Student: The target is a LOB domain-containing protein from the walnut family, possibly just one domain of it.

Target sequence: MMVGSRNASQACASCKYQRKKCDPHCPLAPFFPQHRRKDFMNVHKVFGVRNVLKLTKNLGFKEKSEAMKTMIYQADVRVKDPVGGCCRVISELQNRIKHLEAEYRLLLEQLAVCRVQKQAKAPHLYKQQQL

Starting minibinder: MSKLSLKAVRLLIMLMTEVYVTDDPKLKRMYDELVDDPNITEEEFKERMREIFDEMEKSGMKEPARILRALLDS

The two are predicted to dock like this:
Amino acid sequence: MMVGSRNASQACASCKYQRKKCDPHCPLAPFFPQHRRKDFMNVHKVFGVRNVLKLTKNLGFKEKSEAMKTMIYQADVRVKDPVGGCCRVISELQNRIKHLEAEYRLLLEQLAVCRVQKQAKAPHLYKQQQL
Amino acid sequence: MSKLSLKAVRLLIMLMTEVYVTDDPKLKRMYDELVDDPNITEEEFKERMREIFDEMEKSGMKEPARILRALLDS
């Protein structure tokens, strides 16, 4: 028979930070065990525990897990880039996509030019291939 | 009381980080009212998000507002 509360060495990172007993039904314990203290501290710094709980309280476990992963990632980005955060990451990725698409279009144009030049030099071979 | 999609939840999380960077009381109020509405429809959610983006632009947060608007509309 298991006892309901975790002791101080077993408390999740959130409950240990607040210096309180970790209830077996603690909503943060599945996501922030003590070995994830860095992730918890980033999420707390950026979002705050109250806001995390408020946003996730009505989500099922799978959806809550995905929200926590997103919060951990976004908090890490914001700590490393306090001004830009994930919006800067997205802006930079969009710029890279735009650049690669322009390069791809230029290559397609070059291939089209080569195809026309090949047809102009050997029209009899092109006609044979059409069969 | 509609269940928010994962896309909507991710956008709200991203918006939350921007609201907390600015510490703007009006933006915080608008955000909190959005999250606290249990009966919001998908159409009302999008309209409320766009109102927040407009307010972000007025407060000088043009690039974050542009990115979030593009993600909402994608």

Where do they meet?

Tutor: On a mostly helical target surface, with nonpolar residues such as Phe47, Leu55 and Ile90 alongside charged Lys54, Glu66 and Arg78. The binder uses its first, second and fourth helices. All structures and binding outcomes here are computed, not measured. Each variant is compared with its parent, the best design so far.

Student: What happens with phenylalanine in place of the binder's Ile67?

Tutor: Predicted affinity decreases sharply. Ile67, in the fourth helix, rests against target Cys87, Ile90 and Ser91. The ring loses Ser91, and binder Glu63 loses its hydrogen bond to that serine, suggesting an awkward fit.

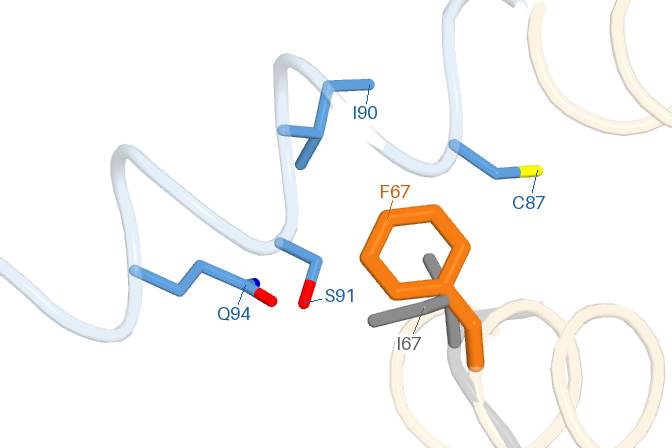
Phenylalanine in place of Ile67 near target Cys87, Ile90 and Ser91, with the old side chain gray, the new orange and target residues blue. Here and below, any dashes link polar atoms that lie close in one sampled model; only those that persist from model to model count as bonds in the text.

Student: And arginine in place of Leu6, proline in place of both Ile13 and Met16, and lysine in place of Arg66?

Tutor: This variant is far less likely to bind, by the model, and has no reliable placement. In the parent's first helix, Ile13 contacts target Phe47, Leu55, Ala67, Thr70 and Met71, while Met16 meets Phe47 and Asn51. Prolines probably disrupt that helix, though no change is isolated.

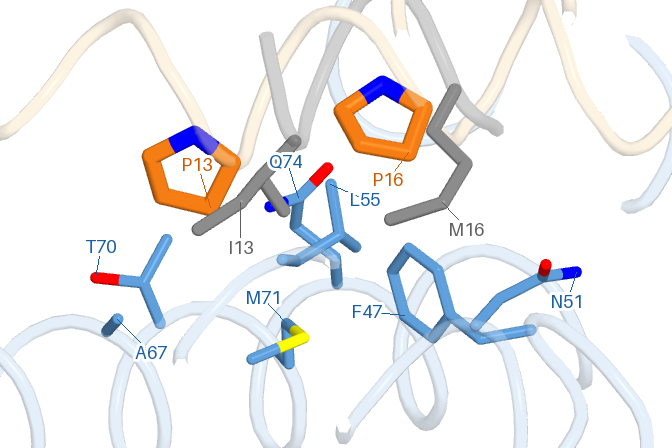
Prolines in place of Ile13 and Met16 near target Phe47, Leu55 and Met71.

Student: What about leucine in place of Tyr20, arginine in place of Asp36, glutamine in place of Glu63 and phenylalanine in place of Leu71?

Tutor: It is expected to be a much weaker binder. Asp36, in the second helix, forms a salt bridge with target Lys54; arginine instead brings positive charge near Lys54 and Arg50. Gln63 lacks the hydrogen bond to target Ser91, and position 20 shifts from target Asn51 to Phe47. Phe71 gains contact with target Ile90. Charge repulsion is one plausible cause among several.

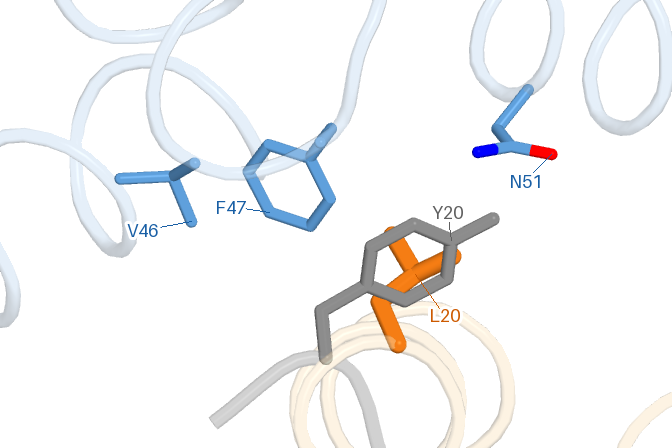
Leucine in place of Tyr20 near target Val46, Phe47 and Asn51.

Student: Alanine in place of Ser2?

Tutor: Predicted affinity is essentially unchanged. This loop serine has no lasting target contact, and alanine only grazes target Asn58. The parent stays.

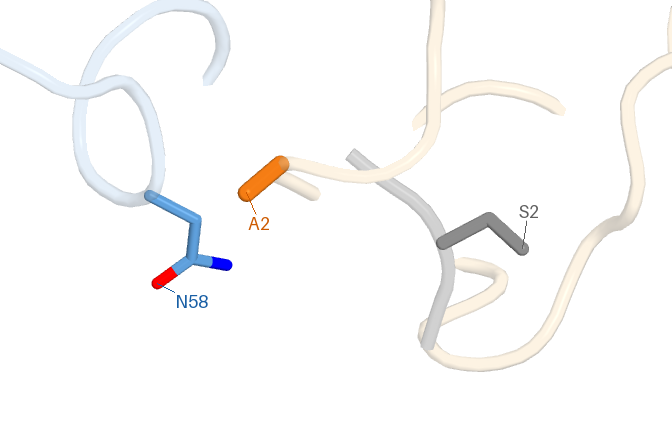
Alanine in place of Ser2 near target Asn58, with the old binder overlaid on the new pose.

Student: Isoleucine in place of Leu71?

Tutor: The variant is about as likely to bind, by the model. Either nonpolar side chain merely brushes target Ile90.

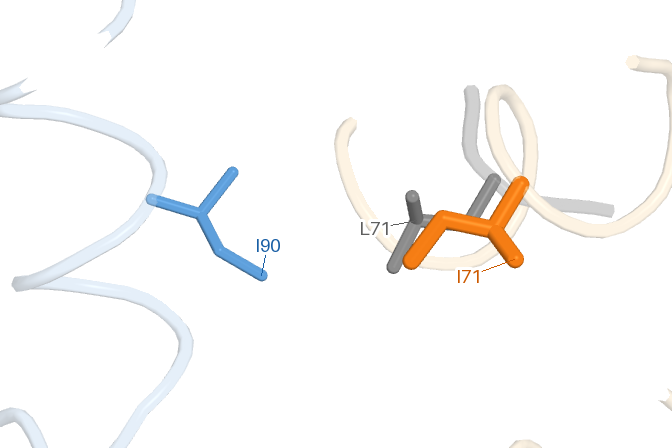
Isoleucine in place of Leu71 beside target Ile90.

Student: What does asparagine in place of Ile67 do?

Tutor: Predicted affinity decreases. Asparagine keeps target Cys87 but loses Ile90 and Ser91. Taken with the phenylalanine result, this suggests the spot suits a medium-sized nonpolar side chain.

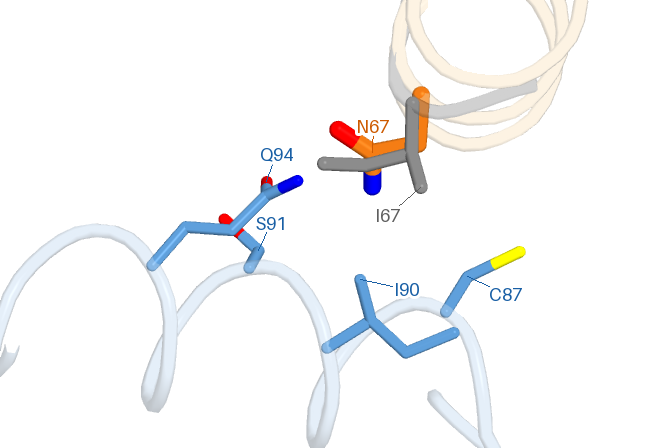
Asparagine in place of Ile67 near target Cys87, Ile90 and Ser91.

Student: Glutamine in place of Arg66?

Tutor: Expected binding stays about level. The binder's arginine only skims target Ser91 and Gln94, so little is lost when glutamine makes no persistent contact.

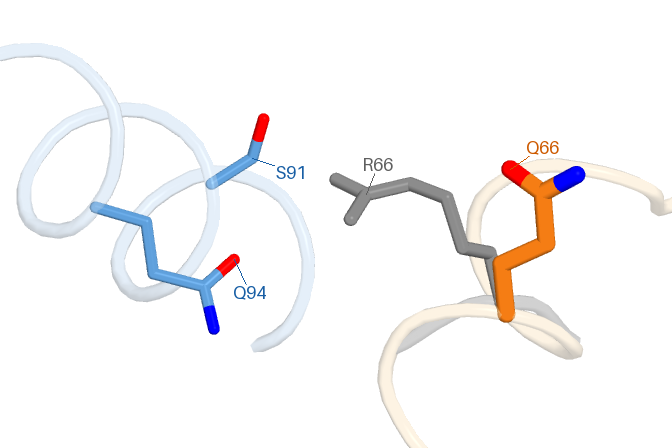
Glutamine in place of Arg66 near target Ser91 and Gln94.

Student: How about serine in place of Met14?

Tutor: That is much less likely to bind, by the model. Methionine reaches from the first helix to target Gln74, Cys87 and Ile90. Serine holds none of these, and the binder sits differently, so that packing may help position this parent.

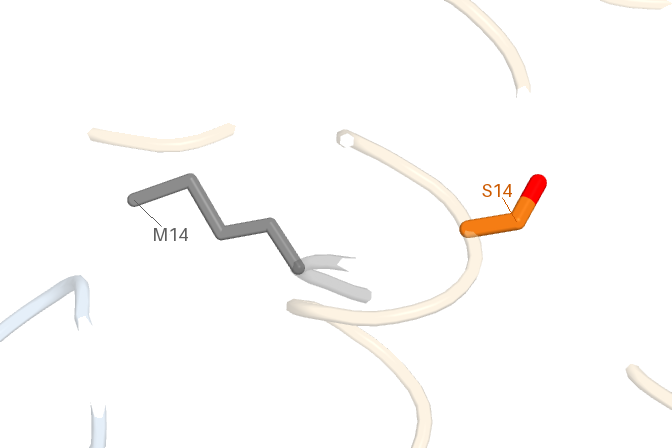
Serine in place of Met14, with the old binder overlaid on the new pose and no target residue close enough to draw.

Student: Threonine in place of Met16?

Tutor: Predicted affinity increases, and this becomes the parent. Threonine keeps target Phe47 but releases Asn51. Binder Met1 gains contacts with target Leu55 and Asn58, and Thr17 now hydrogen-bonds to target Arg78 through backbone. Meanwhile, binder Ile13 loses target Leu55, and Asp32 loses its salt bridge to target Lys54. The shorter side chain may let the helix settle differently, but these trades don't clearly explain the gain.

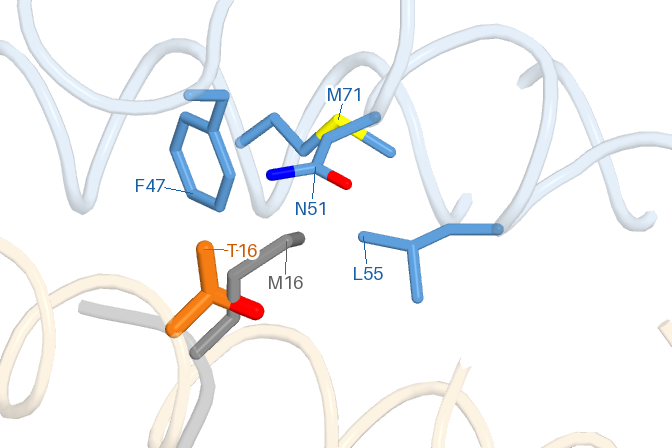
Threonine in place of Met16 near target Phe47, Asn51 and Leu55.

Student: And alanine in place of Ser2 on this parent?

Tutor: Predicted affinity holds steady. Both residues make a backbone hydrogen bond to target Asn58, which needs no particular side chain.

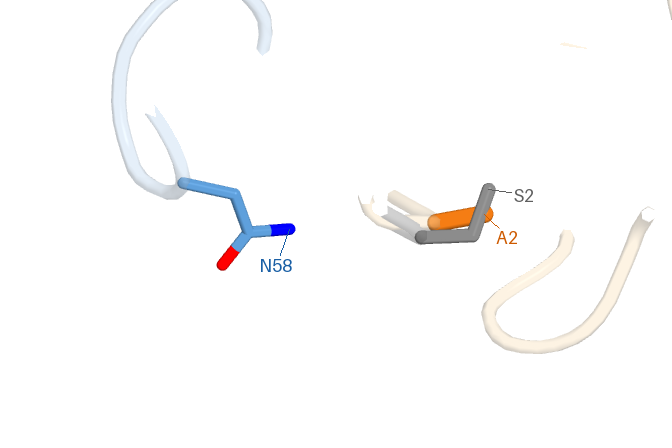
Alanine in place of Ser2 beside target Asn58.

Student: Leucine in place of Met14?

Tutor: It is expected to bind about equally well. Leucine, also nonpolar, keeps target Gln74 and exchanges Ile90 for Cys87. Binder Tyr20 gains target Asn51, while the new Met1 and Thr17 interactions disappear. Met14 stays.

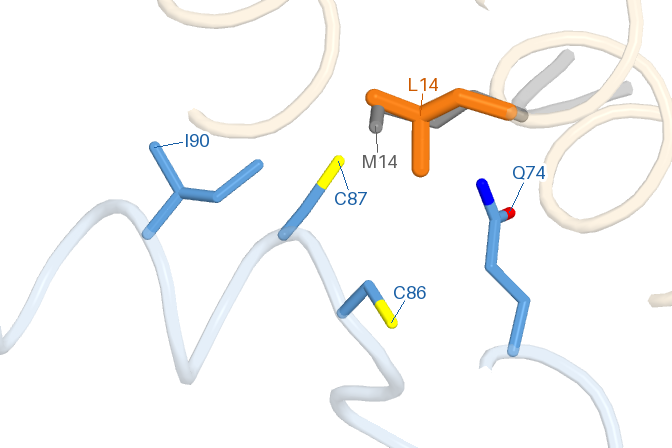
Leucine in place of Met14 near target Gln74, Cys87 and Ile90.

Student: What about serine in place of Ala8, leucine in place of Arg10, asparagine in place of Thr17 and alanine in place of Val21?

Tutor: This is expected to be a stronger binder, and all four first-helix changes carry forward. Asn17 keeps target Phe47, drops Val46 and hydrogen-bonds to Gln74 and Arg78, as suits an amide that both donates and accepts. Leu10 trades a salt bridge with target Glu66 for packing against Ala67. Ala21 still meets target Arg78, and Ser8 stays off the interface. Elsewhere, binder Ile13 and Thr16 gain target Leu55, Tyr20 hydrogen-bonds to target Asn51, and Met14 loosens its hold. No single change can take the credit.

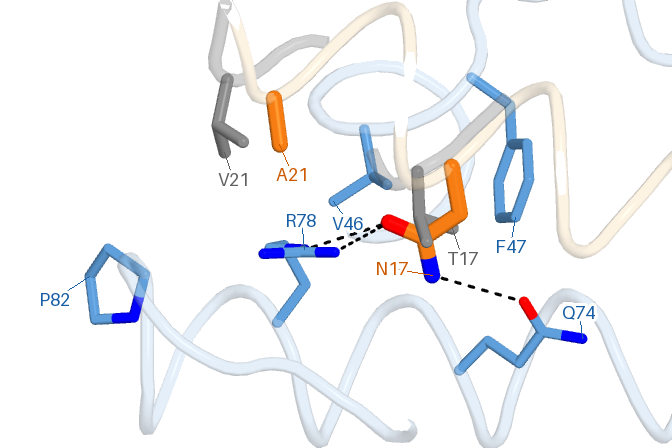
Asparagine in place of Thr17 and alanine in place of Val21 near target Phe47, Gln74 and Arg78.

Student: Tyrosine in place of Leu6, glutamine in place of Met14, glutamate in place of Asn17 and glutamine in place of Arg66?

Tutor: Predicted affinity decreases. Tyr6 hydrogen-bonds to the backbone of target Ala67, Gln14 bonds to target Gln74, and Glu17 forms a salt bridge with target Arg78. However, binder Ile13 loses target Ala67 and Thr70, and the hydrogen bond from Arg66 to target Gln94 goes. The new polar contacts may not repay those losses and the cost of shedding water.

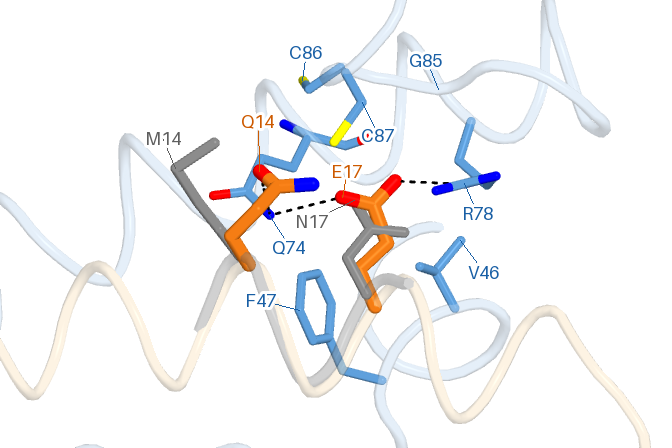
Glutamate in place of Asn17 and glutamine in place of Met14 near target Gln74 and Arg78.

Student: Alanine in place of Met14, glycine in place of Thr16, lysine in place of Arg66 and methionine in place of Leu71?

Tutor: The variant is roughly as likely to bind, by the model, so the parent stays. Gly16 gives up target Phe47 and Leu55, Lys66 loses target Gln94, and position 71 remains out of contact. Met14 only grazes the target in this parent, which may be why shrinking it is tolerated here. The contacts don't explain why the other losses cost so little.

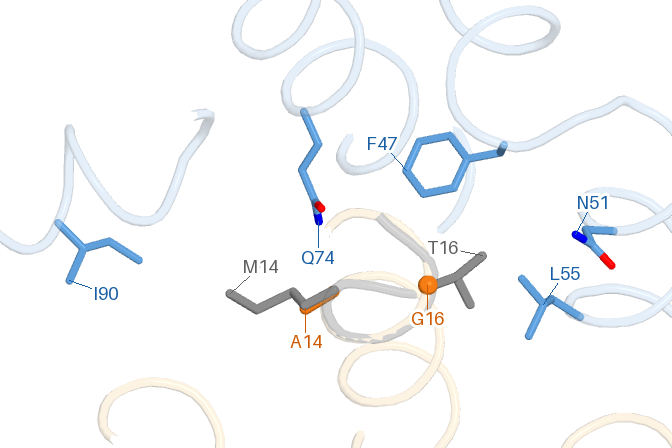
Glycine in place of Thr16 and alanine in place of Met14 near target Phe47, Leu55 and Gln74.

Student: Leucine in place of Met1, aspartate in place of Leu6, tyrosine in place of Ile13 and histidine in place of Asn17?

Tutor: Predicted affinity decreases steeply, and the model finds no dependable binding arrangement. Tyrosine may overcrowd Ile13's site, histidine may upset Asn17's hydrogen bonds, and aspartate could repel target Glu63, which Leu6 touches. These effects can't be separated.

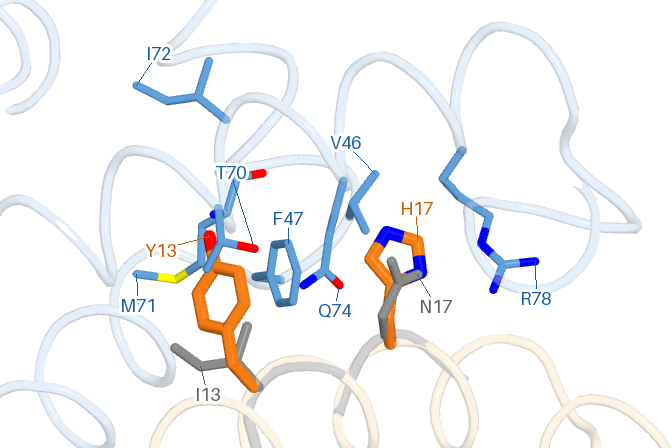
Tyrosine in place of Ile13 and histidine in place of Asn17, overlaid on the parent's pose near target Phe47, Met71 and Arg78.

Student: Isoleucine in place of Pro64?

Tutor: Expected binding hardly moves. Both fourth-helix residues lie against target Cys87, so the parent stays.

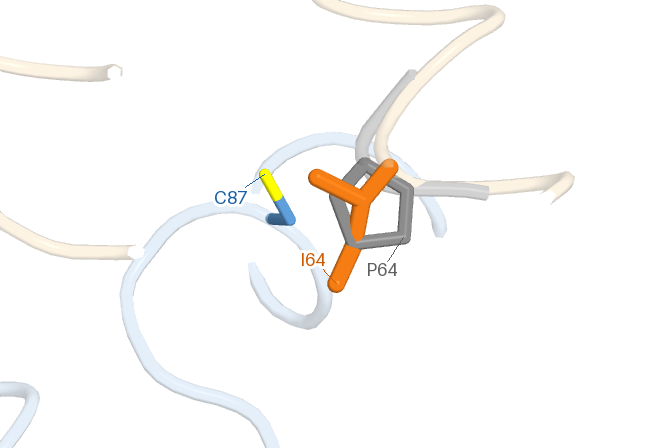
Isoleucine in place of Pro64 beside target Cys87.

Student: Which design is best overall?

Tutor: The one with Ser8, Leu10, Thr16, Asn17 and Ala21. It is expected to be a much stronger binder than the start, with a confidently modelled interface.

Final sequence: MSKLSLKSVLLLIMLTNEVYATDDPKLKRMYDELVDDPNITEEEFKERMREIFDEMEKSGMKEPARILRALLDS

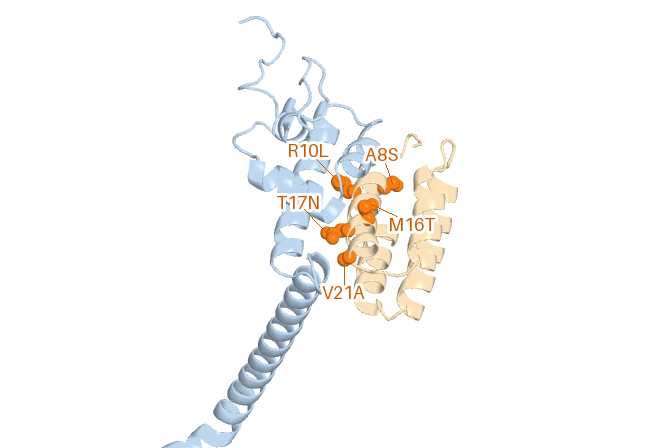
The whole final complex, with the target pale blue, the binder pale orange and side chains that differ from the start as orange spheres.

Student: So what does this target want?

Tutor: The predictions favor an intact first helix, with nonpolar Ile13 against target Phe47, Leu55 and Met71, flanked by Val9, Leu10 and Leu12. They prefer threonine to methionine at binder position 16, and isoleucine at 67, facing target Cys87 and Ile90. The best design also offers Asn17's amide to target Gln74 and Arg78, acidic Glu18 and Asp36 to target Arg78 and Lys54, and hydrogen bonds from Tyr20 and Glu63 to target Asn51 and Ser91, though none of these is tested alone.

Binder positions 2, 64, 66 and 71 look tolerant. Avoid phenylalanine or asparagine at 67, and shrinking position 14 while it packs against the target. On evidence from combined changes only, also avoid first-helix prolines, a bulky ring at 13 and positive charge facing target Lys54.